# Designing a minibinder against bacterial transcription elongation factor GreAB

Target sequence: MNKHTLLKAILAALQAELQTYVRAAKSARAEATDEQSRAENKYDTRGLEASYLAAGQARQVVELEAAIAAFEALPVRKFGPGEVIGLGALVELEQGGERMFYFIGPSAGGTEAKCGKQDVLVITPQSPLGGQLQGRKQGDWLNLTLGGKQRRAHVVAVG

Starting binder: MDEFLEYAYKIAKKIIKVEGLTEKEKKIRLEAIYYFKKYFFDNPNIEDLEKFIFYLKEFLKLQ

Co-folded model of the target and the binder:
Amino acid sequence: MNKHTLLKAILAALQAELQTYVRAAKSARAEATDEQSRAENKYDTRGLEASYLAAGQARQVVELEAAIAAFEALPVRKFGPGEVIGLGALVELEQGGERMFYFIGPSAGGTEAKCGKQDVLVITPQSPLGGQLQGRKQGDWLNLTLGGKQRRAHVVAVG
Amino acid sequence: MDEFLEYAYKIAKKIIKVEGLTEKEKKIRLEAIYYFKKYFFDNPNIEDLEKFIFYLKEFLKLQ
Repeated sequence: MNKHTLLKAILAALQAELQTYVRAAKSARAEATDEQSRAENKYDTRGLEASYLAAGQARQVVELEAAIAAFEALPVRKFGPGEVIGLGALVELEQGGERMFYFIGPSAGGTEAKCGKQDVLVITPQSPLGGQLQGRKQGDWLNLTLGGKQRRAHVVAVG
Repeated sequence: MDEFLEYAYKIAKKIIKVEGLTEKEKKIRLEAIYYFKKYFFDNPNIEDLEKFIFYLKEFLKLQ
């Protein structure tokens, strides 16, 4: 998997996610300021709920914009055999015979990108999974906890 | 706690794929998924977990 291609795919996924939150924030703001919605029921808190959601989603837009900038500024770094996992590493794990790909990113953990036929999940060094991978290297075995469940995993490759 | 977190994690993965949602349901799902990602894959803290659970429950009430 080429890291330049992967980072482009991650950036594309972040841009698509950003547009989803921008649309949601605009829709929530329109509902919050809708004169007819507020005029229909003076004691109805639906306008307040929409305003609360709009404010939260505006924050999410700002955070996604910052994530895109962070990924654009991230130096492409290749990890060789024997190098420990850290920021910018592409990690291939095997769990129960299935292969999983994680990219250790500066932010926006949980972002999924498709690169070729492979799905890659962005995680951060501060995340539970990222923290468990920090300092590990190709060939290591570890017990990973994800979603409250511990599973045996093998670090197949680090790139 | 591990069983509860595993259950909530599995439900979060399923709600991403649900179709036919109202605009309100879509917005609540966006909030639930945002905090799900923050807790499990980004920078976990108890407030994000609490918000994830809150919005997940709110979404399920509308189903």

Every structure and binding outcome here is a computational prediction, with no experimental measurement behind it.

## Lys37Asp

Would a binder with aspartate in place of Lys37 beat the starting design? Probably not; it is predicted to fall far short. Lys37, on the binder's second helix, forms a salt bridge with target Glu17 and rests against target Gly110. The mutant finds no reliable binding position, plausibly because aspartate turns that attraction into repulsion.

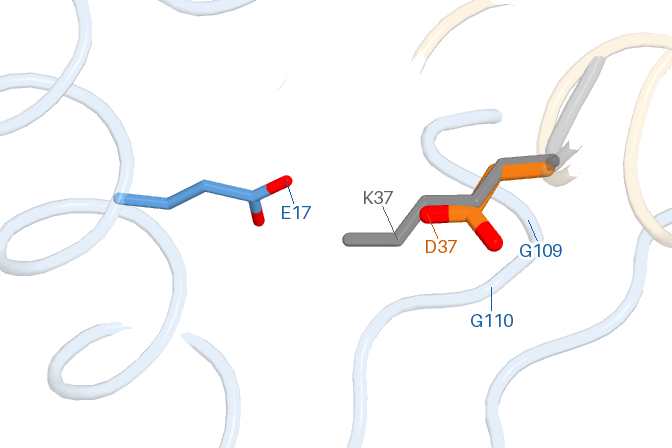
Position 37 near target Glu17 and Gly110, with the old lysine gray, the new aspartate orange and target residues blue. Each close-up shows one of several predicted models, with close polar atoms joined by dashes; some don't hold up in repeat predictions, and the text doesn't count them.

## Lys13Asn, Leu30Ala, Tyr35Arg, Pro44Phe

Can asparagine in place of Lys13, alanine in place of Leu30, arginine in place of Tyr35 and phenylalanine in place of Pro44 be regarded as beneficial? No, they are predicted to be very detrimental, and the binder's placement becomes uncertain. Leu30 ordinarily lies against target Thr20 and Tyr21, Tyr35 hydrogen-bonds to target Arg59, and Pro44 meets target Pro128. Lost packing and charge repulsion are both suspects.

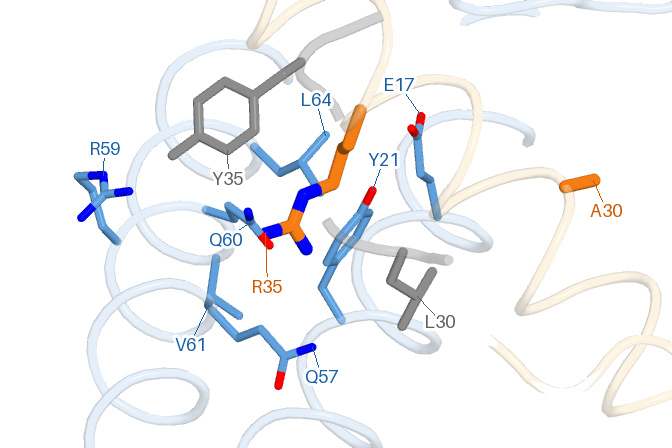
Leu30Ala and Tyr35Arg laid onto the earlier pose, near target Tyr21 and Arg59.

## Lys27Glu, Tyr39Arg, Phe40Tyr, Asp42Glu

Do glutamate in place of Lys27, arginine in place of Tyr39, tyrosine in place of Phe40 and glutamate in place of Asp42 make the binder stickier? No, much less sticky in the model, with no convincing arrangement. Lys27's salt bridge partner, target Glu31, would now face a like charge. Lengthening Asp42 might also disturb the binder's loop beside target Gly109 and Thr124.

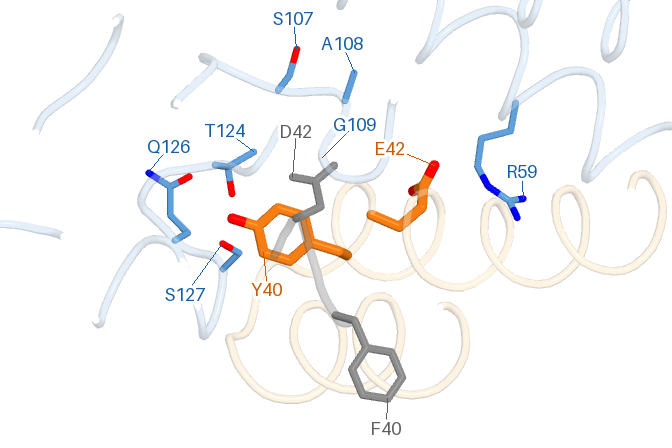
Asp42Glu and Phe40Tyr laid onto the earlier pose, near target Gly109, Thr124 and Ser127.

## Tyr34Trp

Is tryptophan in place of Tyr34 tolerated without loss of affinity? Yes, and predicted affinity even improves. On the second helix, tyrosine leans on target Gln60 and hydrogen-bonds to target Glu63. Tryptophan gives up that bond but spreads across the target's Tyr21, Gln60, Glu63 and Leu64, so broader burial seems to be worth more. This mutant becomes the current lead.

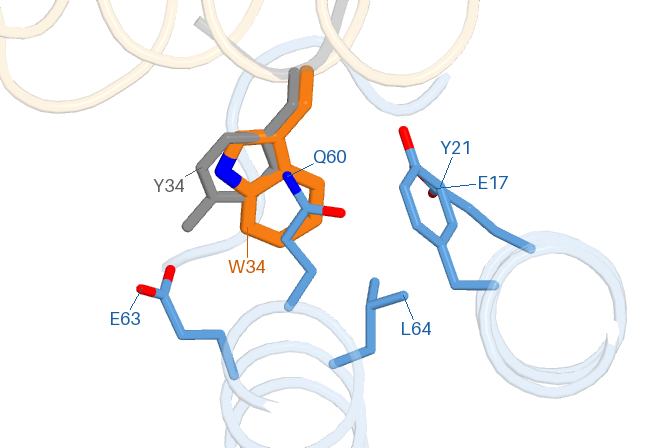
Tyr34Trp among target Tyr21, Gln60, Glu63 and Leu64.

## Leu5Met, Lys27Gly, Leu30Lys, Phe40Lys

What would you expect from methionine in place of Leu5, glycine in place of Lys27, and lysine in place of both Leu30 and Phe40? Expect weaker binding, likely. Glycine loses the bonds to target Ser27 and Glu31 and may loosen the helix. Lys30 preserves leucine's contacts, but Lys40 gives up the packing against target Gly147. The current lead stays.

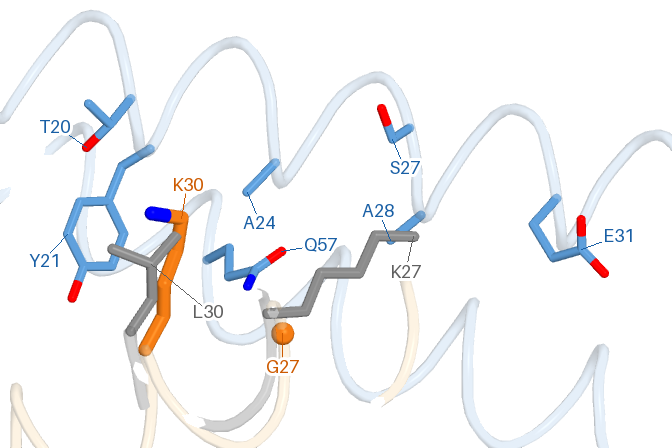
Leu30Lys and Lys27Gly opposite target Thr20, Tyr21, Ser27 and Glu31.

## Asn43Thr

Does threonine in place of Asn43 improve binding, or is it a liability? Neither; it is predicted to be neutral. This loop asparagine rests against target Gln126, while threonine only grazes target Thr124 and Gln126. That packing apparently matters little, and Asn43 is kept.

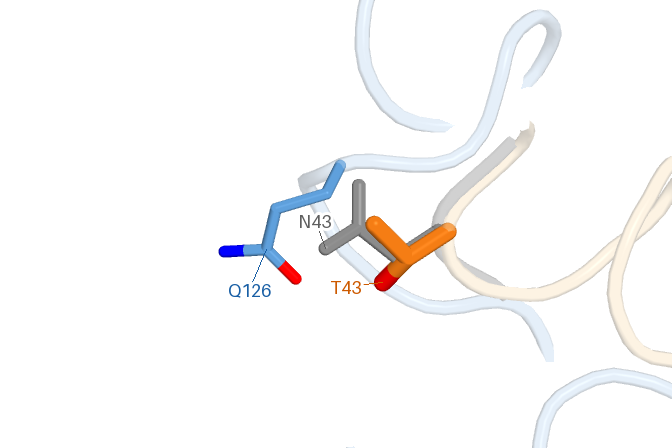
Asn43Thr beside target Gln126.

## Asp2Glu, Trp34Tyr, Lys38Phe, Asp42Ser

Would a mutant with glutamate in place of Asp2, tyrosine in place of Trp34, phenylalanine in place of Lys38 and serine in place of Asp42 beat the current lead? Probably not; it should fall far short. It undoes the earlier gain at position 34, losing contact with target Leu64, and breaks Lys38's salt bridge to target Glu63. Ser42 keeps most of the loop's hydrogen bonds, which points suspicion toward the helix.

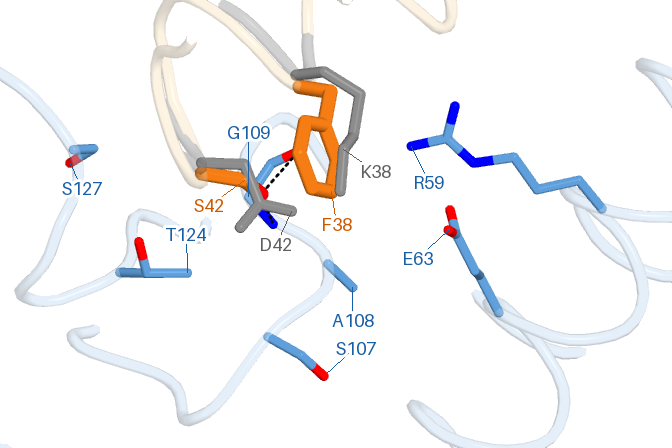
Asp42Ser and Lys38Phe with target Glu63, Gly109 and Thr124.

## Lys24Phe

Can phenylalanine in place of Lys24 be regarded as beneficial? No, it is computed to be inconsequential. In the current lead this lysine, early in the second helix, holds no lasting contact. Phenylalanine reaches target Glu49, but a ring against an acidic residue seems to offer little, and it is not adopted here.

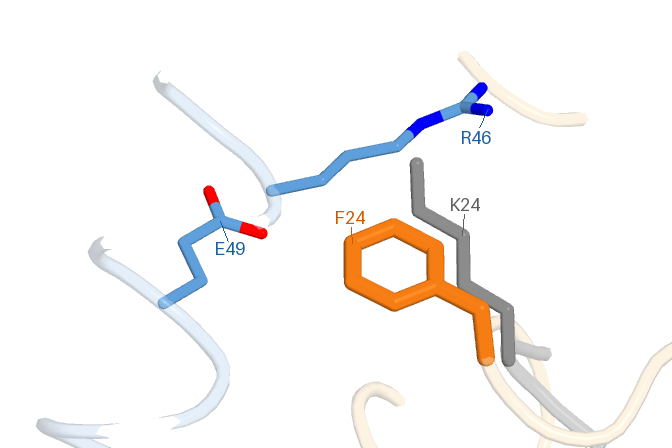
Lys24Phe near target Arg46 and Glu49.

## Lys24Phe, Lys27Asn, Asp42Gly, Glu58Lys

Does phenylalanine in place of Lys24 make the binder stickier alongside asparagine in place of Lys27, glycine in place of Asp42 and lysine in place of Glu58? Yes, the combination is predicted to be stickier. Phe24 now settles against target Arg46 and Leu53. Asn27 trades lysine's bonds for a hydrogen bond to the backbone of target Ala24, and Lys58, on the third helix, gains a salt bridge with target Glu49.

Gly42 keeps only the backbone bond to target Ser127, so neither Asp42 nor Lys27 is indispensable. No single mutation can take the credit, and all four enter the current lead.

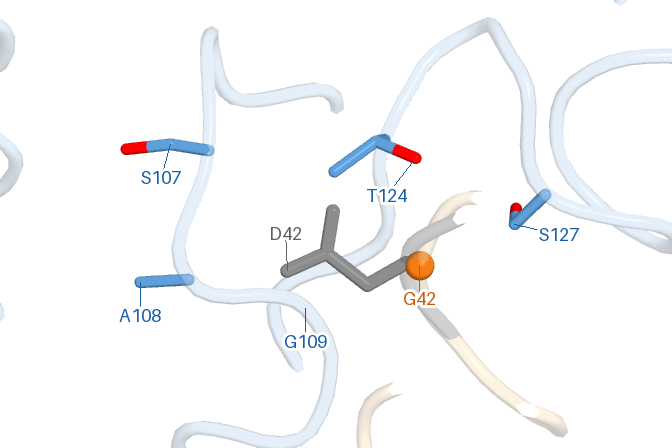
Asp42Gly beside target Gly109, Thr124 and Ser127.

## Glu31Thr, Tyr39Leu, Phe41Gln, Gly42Leu

Are threonine in place of Glu31, glutamine in place of Phe41, and leucine in place of both Tyr39 and Gly42 tolerated? No, much predicted affinity is lost, along with any dependable placement. Phe41 normally covers the target's Gly109, Gly110, Leu121, Ile123 and Leu146, a nonpolar patch ill suited to glutamine. Threonine may also be too short for binder Glu31's hydrogen bonds to target Gln57 and Gln60.

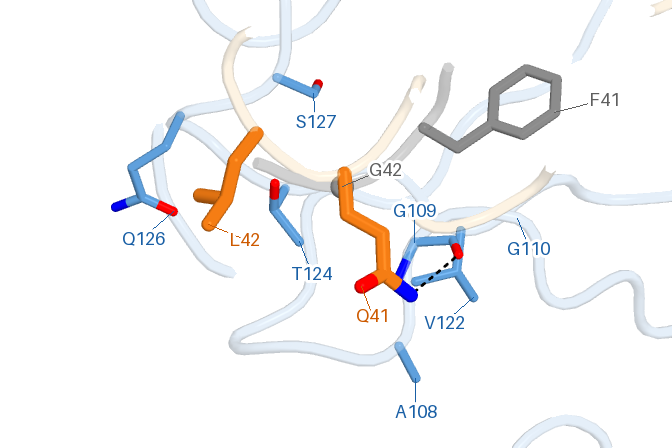
Phe41Gln and Gly42Leu near target Gly109, Gly110 and Thr124.

## Glu31Gln

What would you expect from glutamine in place of the binder's Glu31? Expect roughly unchanged binding. Glutamine still lies against target Leu53 and Gln57 and hydrogen-bonds to the latter, though the bond to target Gln60 goes. The negative charge appears unnecessary, but the current lead stands.

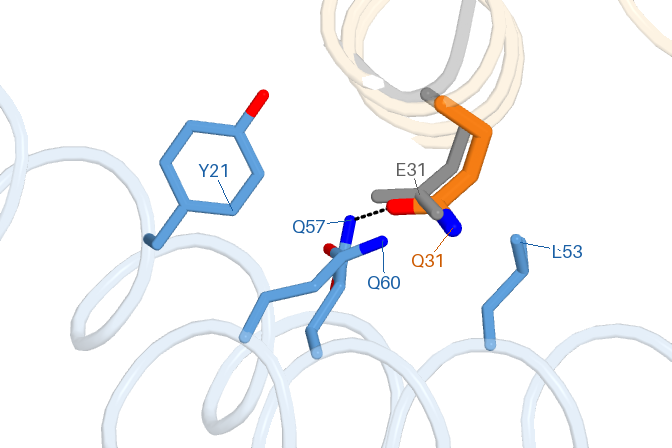
Glu31Gln facing target Leu53, Gln57 and Gln60.

## Glu23Lys, Phe40Leu, Phe41Leu, Tyr55Trp

Do lysine in place of Glu23, leucine in place of both Phe40 and Phe41, and tryptophan in place of Tyr55 improve binding, or are they a liability? Together they are a predicted liability. Leu41 no longer reaches target Leu146, though Leu40 shifts onto it from target Gly147. Trp55 gains packing against target Tyr52 and Leu53, perhaps too little to offset the two lost rings.

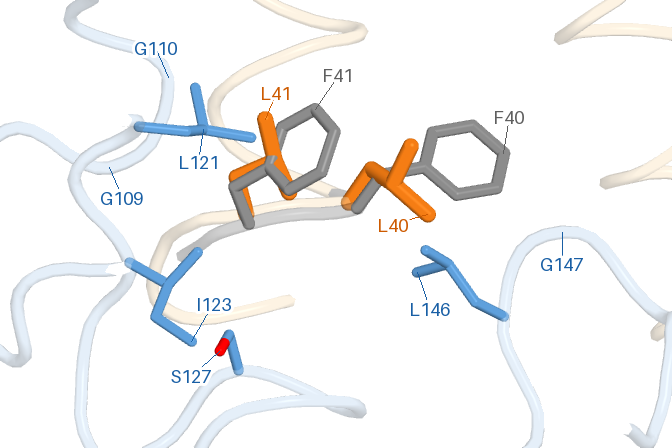
Phe41Leu and Phe40Leu near target Leu121, Ile123, Leu146 and Gly147.

## Glu31Pro

Would proline in place of the binder's Glu31 beat the current lead? Probably not; it is predicted to fall far short. Proline merely brushes target Leu53, Gln57 and Gln60, and binder Phe24, Asn27 and Lys58 lose contacts too. Lacking a backbone NH, proline probably distorts the helix, which would explain why the damage spreads.

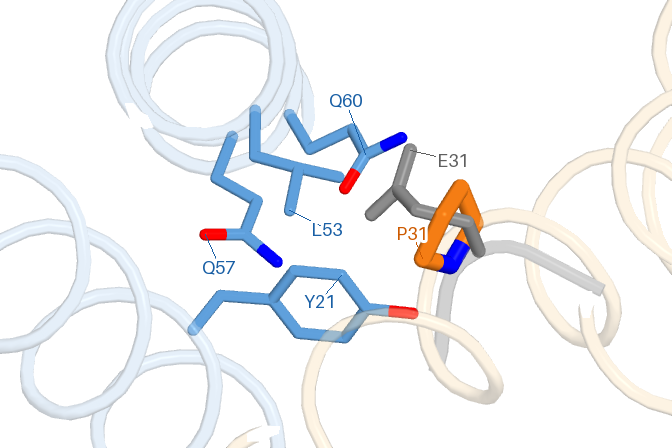
Glu31Pro facing target Leu53, Gln57 and Gln60.

## Leu5Ala, Asn27Arg, Leu30Arg, Leu62Phe

Can alanine in place of Leu5, arginine in place of both Asn27 and Leu30, and phenylalanine in place of Leu62 be regarded as beneficial? No, they are modelled as very detrimental. Arg27 gains a salt bridge with target Glu31, but Arg30 leaves target Thr20 and Tyr21 for Ala24, and Lys58 loses its bridge to target Glu49. The two long arginines may shift the binder's seating.

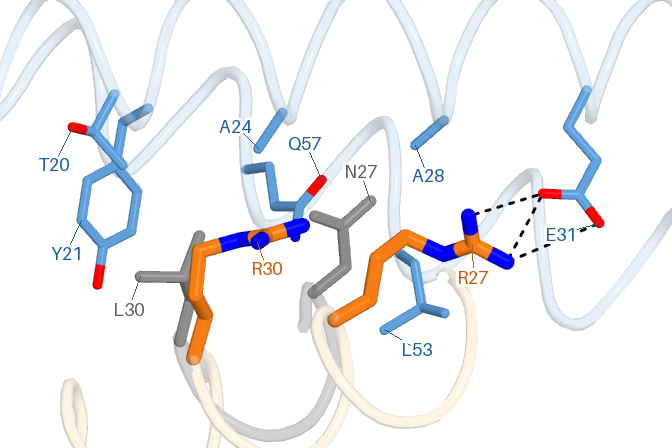
Asn27Arg and Leu30Arg opposite target Thr20, Tyr21, Ala24 and Glu31.

## Phe24Met, Ile28Leu, Glu31Met, Trp34Glu

Do methionine in place of both Phe24 and Glu31, leucine in place of Ile28 and glutamate in place of Trp34 make the binder stickier? No, it is predicted to be far less sticky. Glu34 abandons target Glu63 and Leu64 and brings a like charge near target Glu17. Met31 packs broadly but loses the hydrogen bonds to target Gln57 and Gln60. Either could contribute.

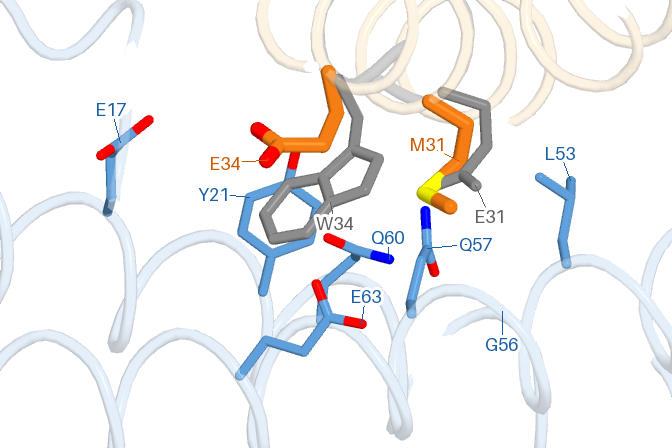
Glu31Met and Trp34Glu near target Glu17, Tyr21, Gln57 and Gln60.

## Glu23Lys, Phe24Trp, Glu31Gln, Ala32Val

Are lysine in place of Glu23, tryptophan in place of Phe24, glutamine in place of Glu31 and valine in place of Ala32 tolerated? Yes, and computed affinity even improves. Trp24 keeps phenylalanine's contacts with target Arg46 and Leu53 and extends to target Glu31, Glu49 and Ala50. Gln31 retains glutamate's hydrogen bonds, and Asn27 gains one to target Gln57, while Lys23 and Val32 make little or no contact. The larger ring is a plausible cause, though it is never tested alone. All four mutations are kept.

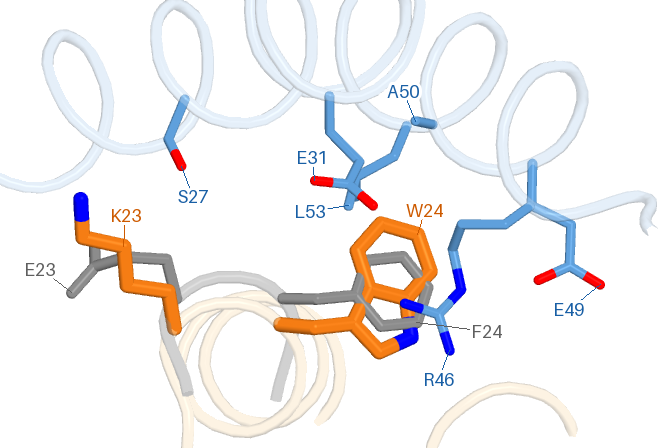
Phe24Trp and Glu23Lys near target Ser27, Glu31, Arg46, Glu49 and Leu53.

## What this target wants

That last mutant is the best overall, predicted to bind far better than the starting design, with a confidently modelled interface.

Final binder: MDEFLEYAYKIAKKIIKVEGLTKWEKNIRLQVIWYFKKYFFGNPNIEDLEKFIFYLKKFLKLQ

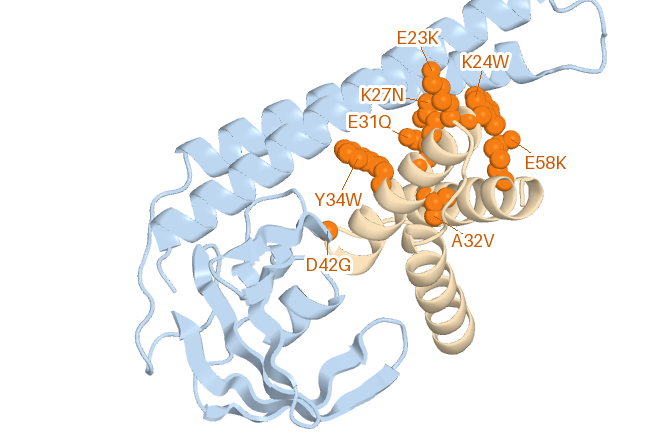
The final complex, with the target pale blue, the binder pale orange and side chains that differ from the start as orange spheres.

The predictions favor an unbroken second helix carrying large aromatics: Trp34 across target Tyr21 and Leu64 and, less certainly, Trp24 against target Arg46 and Leu53. Between them, they favor leucine at 30 against target Thr20 and Tyr21, asparagine at 27, and glutamine or glutamate at 31 to hydrogen-bond with target Gln57 and Gln60.

Binder lysines 37, 38 and 58 complement target Glu17, Glu63 and Glu49, respectively, with only Lys37 tested alone. Phe41 suits the nonpolar patch around target Leu121 and Ile123, while the following loop tolerates glycine at 42 and threonine at 43.

The predictions argue most clearly against aspartate at 37 and proline at 31. On the weaker evidence of combined mutations, they also discourage an acid at 34, a positive charge at 30, and a smaller or polar side chain at 41.